# Mutating an antibody Fv against an Enterococcus N-6 DNA methylase

A lysine near the end of a helix stood out in this site on the Enterococcus N-6 DNA methylase, with loops from both antibody chains gathered around it. Every binding outcome here came from a prediction, and the structures too were computed, not measured.

Target: MSLEIENKTSGQFYTPYSISLLMAELTFHGQEKILQKQGWLGYYEPCCGSGSMIIAFAEVMKRNKYNYQKQLYVLCEDIDENCLLMTYIQLSLMGIDAICKVKNSLTLTEYSTWSTPVHHIYRKK

Starting Fv: VH: EVQLVESGGGLVKPGGSLKLSCAASGFDDSDNYMSWVRQSPEKRLEWVAEVNYNGPNKYYPDTLTGRFTISRDNAKNTLYLEMTSLRSEDTAMYYCASATRHLVYWGQGTLVTVSA VL: DIVMTQSPSSLAVSVGEKVTMSCRSSQSYVNPPYIMGGFAWFQQKPGQSPKMLIYWIKQQASGVPDRFTGSGSGTDFTLTISSVQAEDLAVYYCKQENVKTTFGGGTKLEIK

The predicted pose of the binder on its target:
């Protein structure tokens, strides 16, 4: 079988949500005991694209009776401002505590930072 | 400001028992798990007990099986460590620690010395 | 159980020098997508309690000088001090806190 077209470095490779959900299930089962101990999980995505993996992970937490709005803390990055802001809007509407950075994860150059509303509410500051 | 103050340390003979306390203050009661960590005279750090953020689950290293019991009194904001069948290798500075997603707070420690 | 191995066990450097120390875990515990939790660096100055320097592998704790940086993935993690100061004399510990918490044996930093 020849390889599919995957030459774009941006979020052009679209993972079907069913695949995102399966990957999120596998990740979650590896982390659930940590969540049960400390009461929260930190989630880092250096190339978040449209945010589908983060959204799928939050959904898996919900399906397992956890409150992702209080128990999931996200740091996500993307060099593409439009993708990053799309992710930011979706996470904000879902009530996810997130810090979203327009950033080149290879050079570590940071261009902007966007915090979701819930991030400010639950900081208790 | 978060403060953790340990007490209850002292000199005890092998086979003896001791109960440590950790008074916590300044906590915003959000989602902190708490633990006891000891530091040997050789400066090695070892986790000895943890209790999850909402209180029912307790965790211990296999090497301390059955000898140490952690408990938490949320009404008094106090963490306890009951130690039994103490041995000379339990001699250490015992720290109370509390962890949030951004920071780990440590008390000043209470010294436990186990010697004949 | 995960064993954390630090190296070197001790080192001595002059003020202003760059220092790198390493911590290796016996098992990988950071999975894609990168769950950021459980790995931290602590500093313990003489006569003091440990103090968190770095959490989530590379995030500086509040009040930590910019000269302290963390990096790594998989099983290999590093703490770097870009320009050592006299007050950096301490023992540095790594920690993982998957379900069970384990510490490295420490790296003692001395100032020449």
């Amino acid at each position: 079988m020849s390889l599919e077209i995957e030459n774009k470095t941006s979020g052009q490779f679209y993972t079907p949500y069913s695949i995102s959900l399966l990957m999120a299930e596998l990740t979650f089962h590896g982390q659930e005991k940590i969540l049960q101990k400390q009461g929260w999980l930190g989630y880092y995505e250096p190339c978040c694209g449209s945010g589908s993996m983060i959204i799928a992970f939050a959904e898996v937490m919900k399906r397992n009776k956890y409150n992702y709005q209080k128990q999931l803390y996200v740091l996500c990055e993307d060099i593409d401002e439009n993708c990053l802001l799309m992710t930011y809007i979706q996470l904000s509407l879902m009530g996810i505590d997130a810090i979203c950075k327009v950033k080149n994860s290879l050079t570590l150059t940071e261009y902007s930072t966007w915090s979701t509303p819930v991030h400010h509410i639950y900081r208790k500051k | 400001e978060v403060q953790l103050v340990e007490s209850g340390g002292g000199l005890v003979k092998p086979g003896g028992s001791l109960k440590l306390s950790c008074a916590a203050s300044g906590f915003d009661d959000s989602d902190n798990y708490m633990s006891w960590v000891r530091q040997s005279p050789e400066k090695r750090l070892e986790w000895v007990a943890e209790v999850n953020y909402n209180g029912p689950n307790k965790y211990y290293p296999d090497t301390l099986t059955g000898r140490f019991t952690i408990s938490r009194d949320n009404a008094k904001n106090t963490l306890y460590l009951e130690m039994t069948s103490l041995r000379s290798e339990d001699t250490a500075m015992y720290y109370c620690a509390s962890a949030t997603r951004h920071l780990v707070y440590w008390g000043q420690g209470t010294l436990v010395t186990v010697s004949a | 159980d995960i064993v954390m191995t630090q190296s070197p066990s001790s080192l001595a450097v002059s003020v202003g020098e760059k220092v790198t120390m390493s911590c290796r875990s016996s098992q990988s515990y950071v999975n894609p997508p990168y769950i950021m939790g459980g790995f931290a660096w602590f500093q313990q100055k003489p006569g003091q309690s440990p103090k968190m320097l770095i959490y989530w592998i590379k995030q500086q704790a509040s009040g930590v000088p910019d000269r302290f940086t963390g990096s790594g993935s998989g099983t290999d993690f590093t703490l770097t001090i870009s320009s050592v100061q006299a007050e950096d004399l301490a023992v540095y510990y790594c920690k993982q806190e998957n379900v069970k918490t384990t510490f490295g044996g420490g790296t003692k930093l001395e100032i020449k």

HC and LC mark the binder's heavy and light chains, each numbered sequentially, and unprefixed residues belong to the target. The lysine, K37, formed a salt bridge with HC E50 and lay against HC N52 and HC Y59. Nearby, the first LC loop paired backbones with the strand from G42 to Y44.

## HC S30->W + HC Y59->T

Predicted binding for HC S30->W + HC Y59->T weakened relative to the starting Fv, which remained the working design. HC S30 had made no lasting contact, whereas HC Y59 had flanked K37. Losing that ring may have mattered, but the candidate could not be placed reliably.

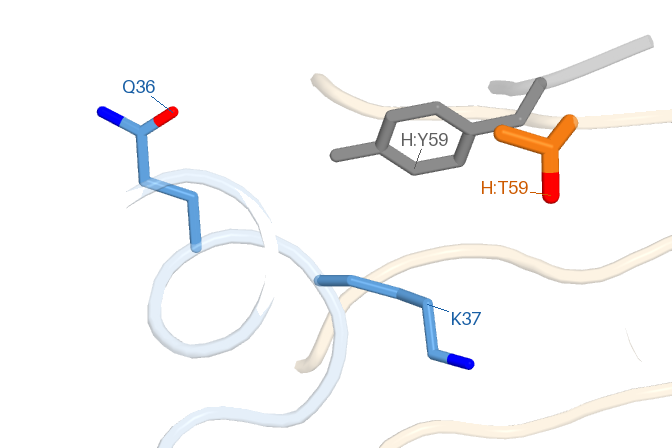
HC Y59->T beside Q36 and K37, with the old side chain gray, the new one orange and target residues blue. Each close-up shows one of several predicted models, with close polar atoms joined by dashes; the discussion ignores those that don't recur across predictions.

## HC Y33->L + HC Y59->P

The computed consequence of HC Y33->L + HC Y59->P was weakened binding. The tyrosines had rested on Q38 and K37, respectively, and proline can also distort a backbone. No dependable model emerged to distinguish these possible costs.

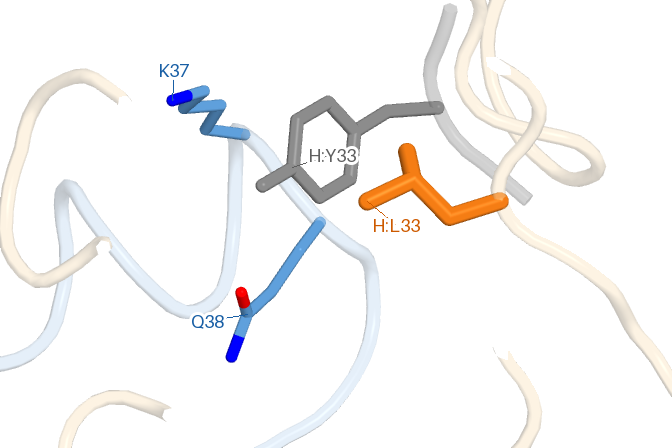
HC Y33->L beside K37 and Q38.

## HC N52->Y + LC I35->Q

The verdict on HC N52->Y + LC I35->Q was greatly reduced predicted binding. HC N52 had hydrogen-bonded to the Q36 backbone, and LC I35 had nestled among T27, Q31, Y43 and F57. The new pose was uncertain, but both added bulk beside the helix and an amide in a partly aromatic pocket were plausible liabilities.

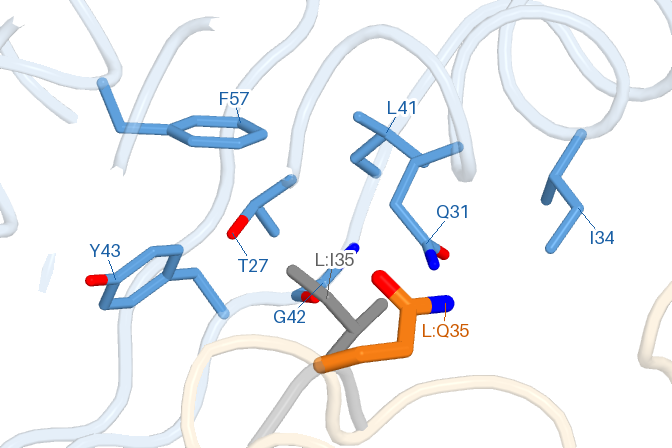
LC I35->Q among T27, Q31, Y43 and F57.

## HC N52->Y + LC Y34->M

With HC N52->Y + LC Y34->M, the binder was expected to grip far worse. Besides replacing the same asparagine, this candidate removed a ring that had covered Y44 and P46. Its own contacts could not be established.

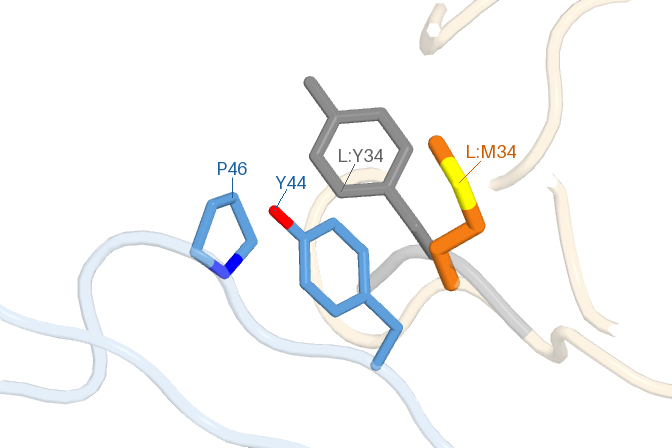
LC Y34->M beside Y44 and P46.

## LC I35->Q + LC E97->Y

Against the working design, LC I35->Q + LC E97->Y was modelled as much weaker. LC E97 had only grazed K37. No trustworthy pose resulted, though a second large loss involving glutamine suggested that the pocket around LC I35 disfavored it.

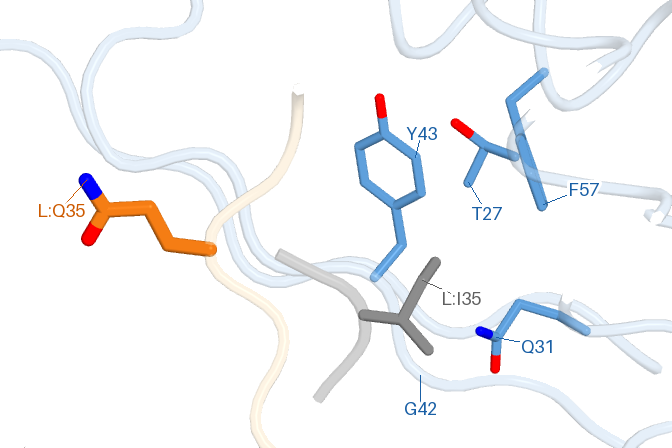
LC I35->Q laid onto the earlier design's pose, among T27, Q31, Y43 and F57.

## HC N57->L + HC R101->V

Predicted affinity for HC N57->L + HC R101->V improved, and this candidate became the working design. HC V101 still lay against W40 and Y73, giving up the arginine's hydrogen bond to Y73 and salt bridge with D97. A compact nonpolar group apparently sufficed on these aromatics. HC position 57 had no stable contact before or after, while HC T100 gained one with K125 and HC Y53 with Q36. Neither mutation could be credited alone.

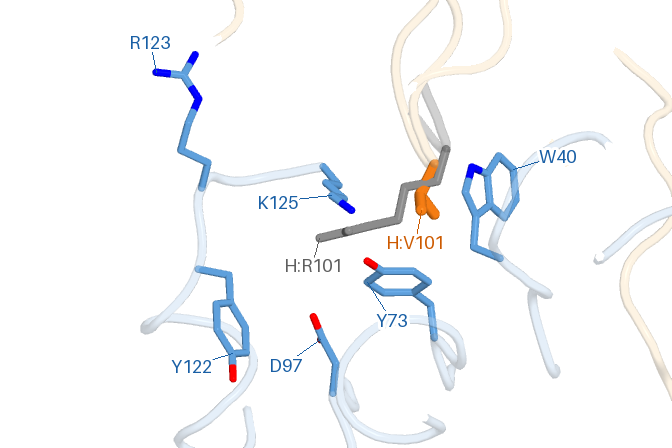
HC R101->V near W40, Y73, D97 and K125.

## HC Y33->L + HC Y53->Q

For HC Y33->L + HC Y53->Q, the prediction was weaker binding than the working design. Leucine maintained contact with K37 and Q38. Glutamine, however, lost the tyrosine's packing across Q36, Q38 and G39 and its hydrogen bonds to K37 and Q71, making it the likelier cause.

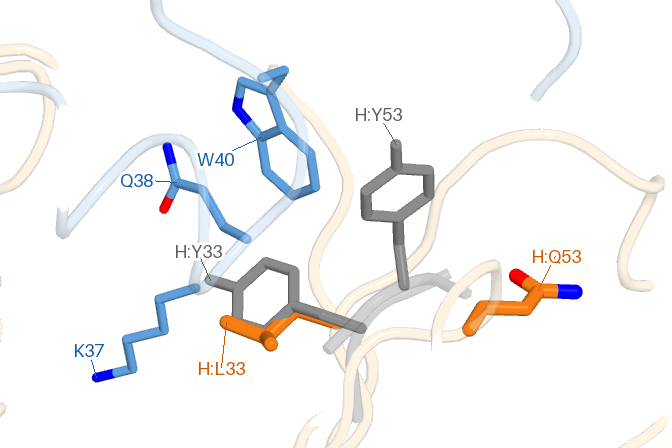
HC Y33->L + HC Y53->Q near K37, Q38 and W40, with the old binder laid onto the new pose.

## HC Y33->H + HC T100->I

HC Y33->H + HC T100->I resulted in weakened predicted binding. The smaller ring of histidine reached Q38 but no longer K37, and isoleucine lost the threonine's contact with K125. New contacts with W40 from HC V101 and LC W56 seemingly did not compensate.

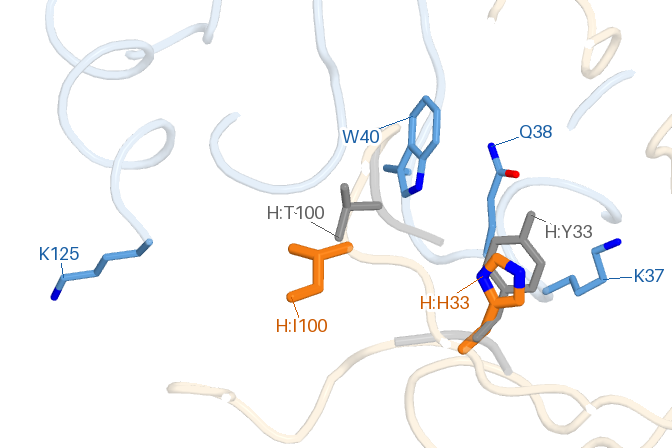
HC Y33->H + HC T100->I near K37, Q38, W40 and K125.

## HC E50->P + HC Y53->M

The computed verdict on HC E50->P + HC Y53->M was sharply reduced binding. The mutations removed a carboxylate paired with K37 and the ring spanning the helix end. Proline may also have strained the binder's fold, but the complex was too uncertain to tell.

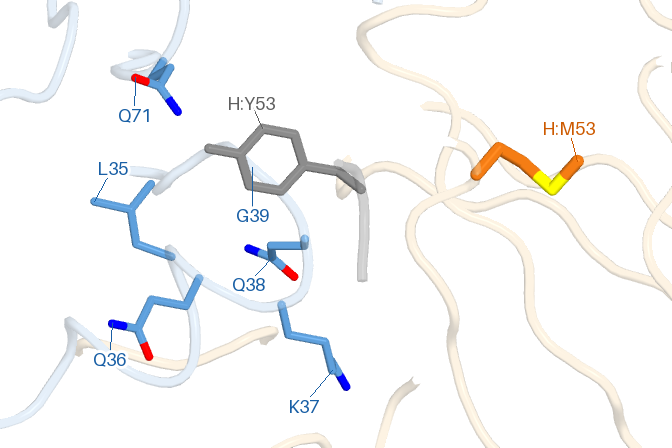
HC Y53->M laid onto the earlier design's pose, beside L35 through G39 and Q71.

## HC N52->R + LC I35->V

With HC N52->R + LC I35->V, the modelled grip was far worse. Arginine, like tyrosine earlier, may have been too large for the asparagine's place against Q36 and K37, and valine offered one carbon fewer to the F57 pocket. There was no reliable pose to check either inference.

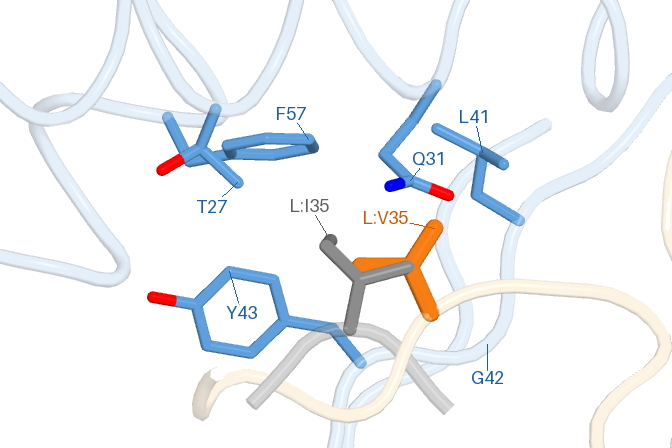
LC I35->V among T27, Q31, Y43 and F57.

## HC Y59->M + LC I35->T

Compared with the working design, HC Y59->M + LC I35->T was predicted to be weaker. Methionine still touched K37, while threonine gained a hydrogen bond to Q31 but lost T27, perhaps a poor trade for nonpolar bulk. Elsewhere, HC contacts with Q36, Q71 and K125 lapsed, although LC K58 formed a salt bridge with E77.

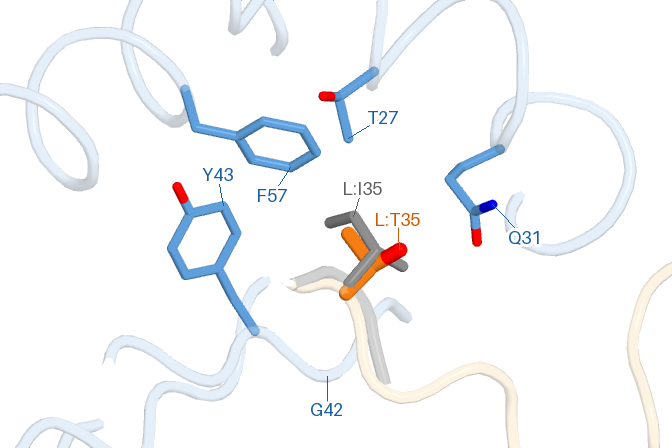
LC I35->T among T27, Q31, Y43 and F57.

## HC T100->A + LC Y34->N

Computed affinity for HC T100->A + LC Y34->N improved, and both mutations were carried forward. LC N34 kept the backbone pairing with Y44, added hydrogen bonds to that residue's backbone and to E45, and leaned on Y43. A short amide probably suited the strand's polar edge, offsetting the lost ring contacts. Alanine gave up K125 and merely brushed W40, so its share was unclear.

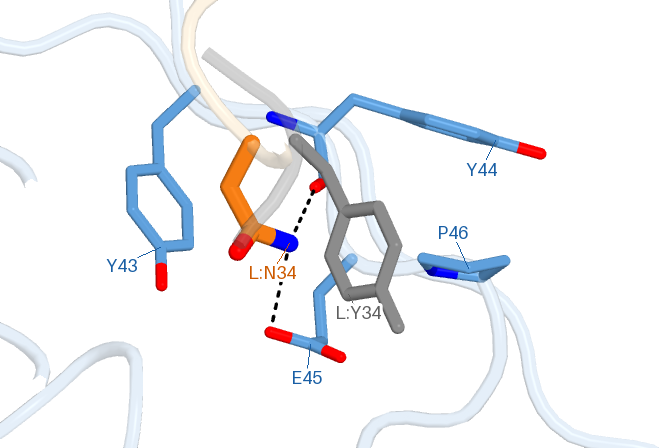
LC Y34->N beside Y43, Y44, E45 and P46.

## HC Y105->H + LC I35->R

Modelled binding for HC Y105->H + LC I35->R weakened relative to the new working design. Arginine left the T27, Q31 and F57 pocket for P46, and neighboring LC N34 lost its backbone pairing with Y44. A charge that resisted burial may have displaced the loop. The HC mutation removed only a glancing contact with K124.

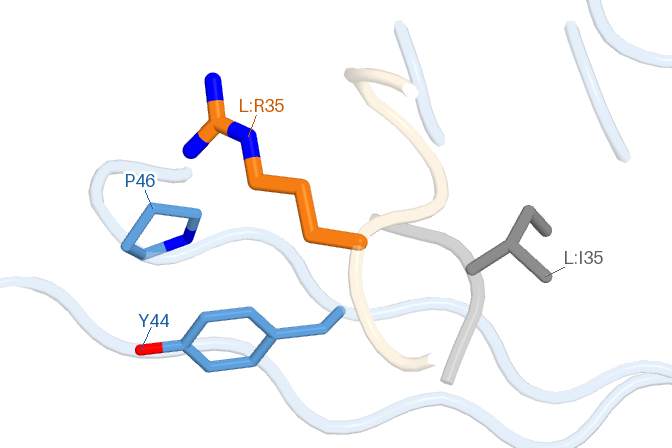
LC I35->R near Y44 and P46, with the old binder laid onto the new pose.

## HC Y53->H + LC K58->V

The predicted consequence of HC Y53->H + LC K58->V was roughly preserved binding, and the pair was not adopted. Histidine retained the K37 backbone bond and contact with Q38 and G39, and added a bond to the L35 backbone, suggesting that another ring could serve here. Valine lost the lysine's hold on Y44, possibly balanced by new backbone bonds from HC V101 and HC H102 to K125.

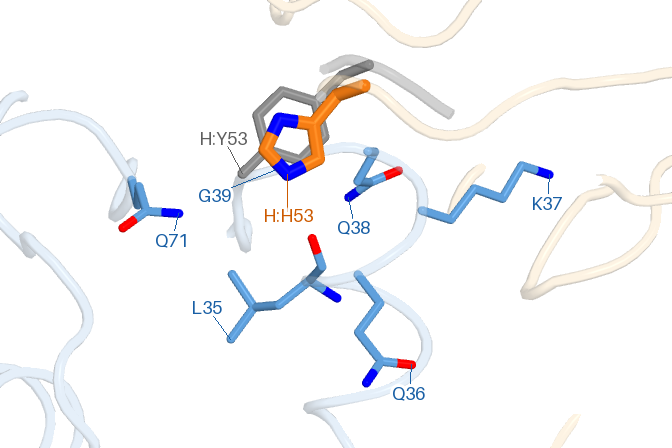
HC Y53->H beside L35 through G39 and Q71.

## HC L103->T + LC M36->V

The verdict on HC L103->T + LC M36->V was improved predicted binding, so both entered the working design. Valine kept the G42 backbone bond and the packing against G42 and Y44, and also reached Y43. Its branched side chain favors extended backbones, which may have helped strand pairing. HC T103 came just within reach of K125, unlike the leucine, and may have contributed too.

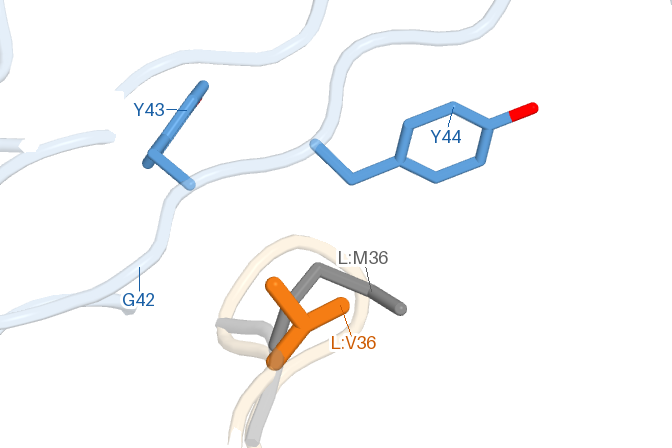
LC M36->V beside G42, Y43 and Y44.

## HC H102->D + LC I35->M

With HC H102->D + LC I35->M, the binder was expected to grip worse, and the working design stood. Aspartate lost the histidine's backbone bond to K125. Methionine kept the pocket contacts and added Y43, yet adjacent LC V36 came away from G42, hinting that the longer side chain disturbed the pairing.

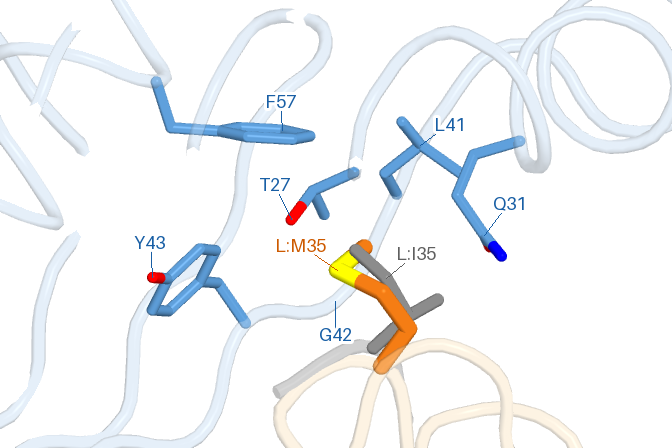
LC I35->M among T27, Q31, G42, Y43 and F57.

## The resulting design and the target's preferences

The best design combined HC N57->L + HC T100->A + HC R101->V + HC L103->T + LC Y34->N + LC M36->V. It was predicted to bind far better than the starting Fv, with moderate confidence in the modelled interface.

Final Fv: VH: EVQLVESGGGLVKPGGSLKLSCAASGFDDSDNYMSWVRQSPEKRLEWVAEVNYNGPLKYYPDTLTGRFTISRDNAKNTLYLEMTSLRSEDTAMYYCASAAVHTVYWGQGTLVTVSA VL: DIVMTQSPSSLAVSVGEKVTMSCRSSQSYVNPPNIVGGFAWFQQKPGQSPKMLIYWIKQQASGVPDRFTGSGSGTDFTLTISSVQAEDLAVYYCKQENVKTTFGGGTKLEIK

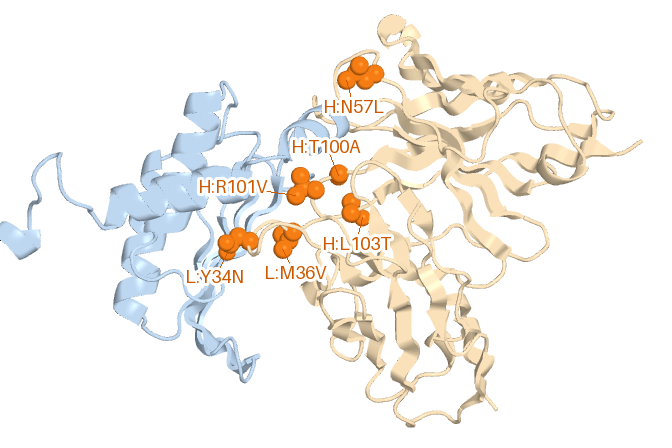
The whole final complex, with the target pale blue, the binder pale orange and side chains differing from the start as orange spheres.

Around K37, the predictions favored an acidic partner at HC E50, a small hydrogen-bonding amide at HC N52, and aromatic cover from HC Y33, HC Y53 and HC Y59, with histidine a possible substitute at HC position 53. Along the G42 to E45 strand, they favored backbone pairing through polar LC N34 and branched LC V36, with LC I35 between them filling the F57 pocket. The W40 and Y73 surface suited nonpolar HC V101 and aromatic LC W56, while small HC A100 and the HC H102 backbone met K125.

The predictions disfavored candidates with bulky residues at HC position 52, prolines at HC positions 50 or 59, or replacements for HC Y33 and HC Y59. Every candidate that replaced LC I35 also fell behind, whether the substitute was polar, charged or nonpolar. Because mutations always came in pairs, these preferences remained inferences, best supported where several candidates agreed.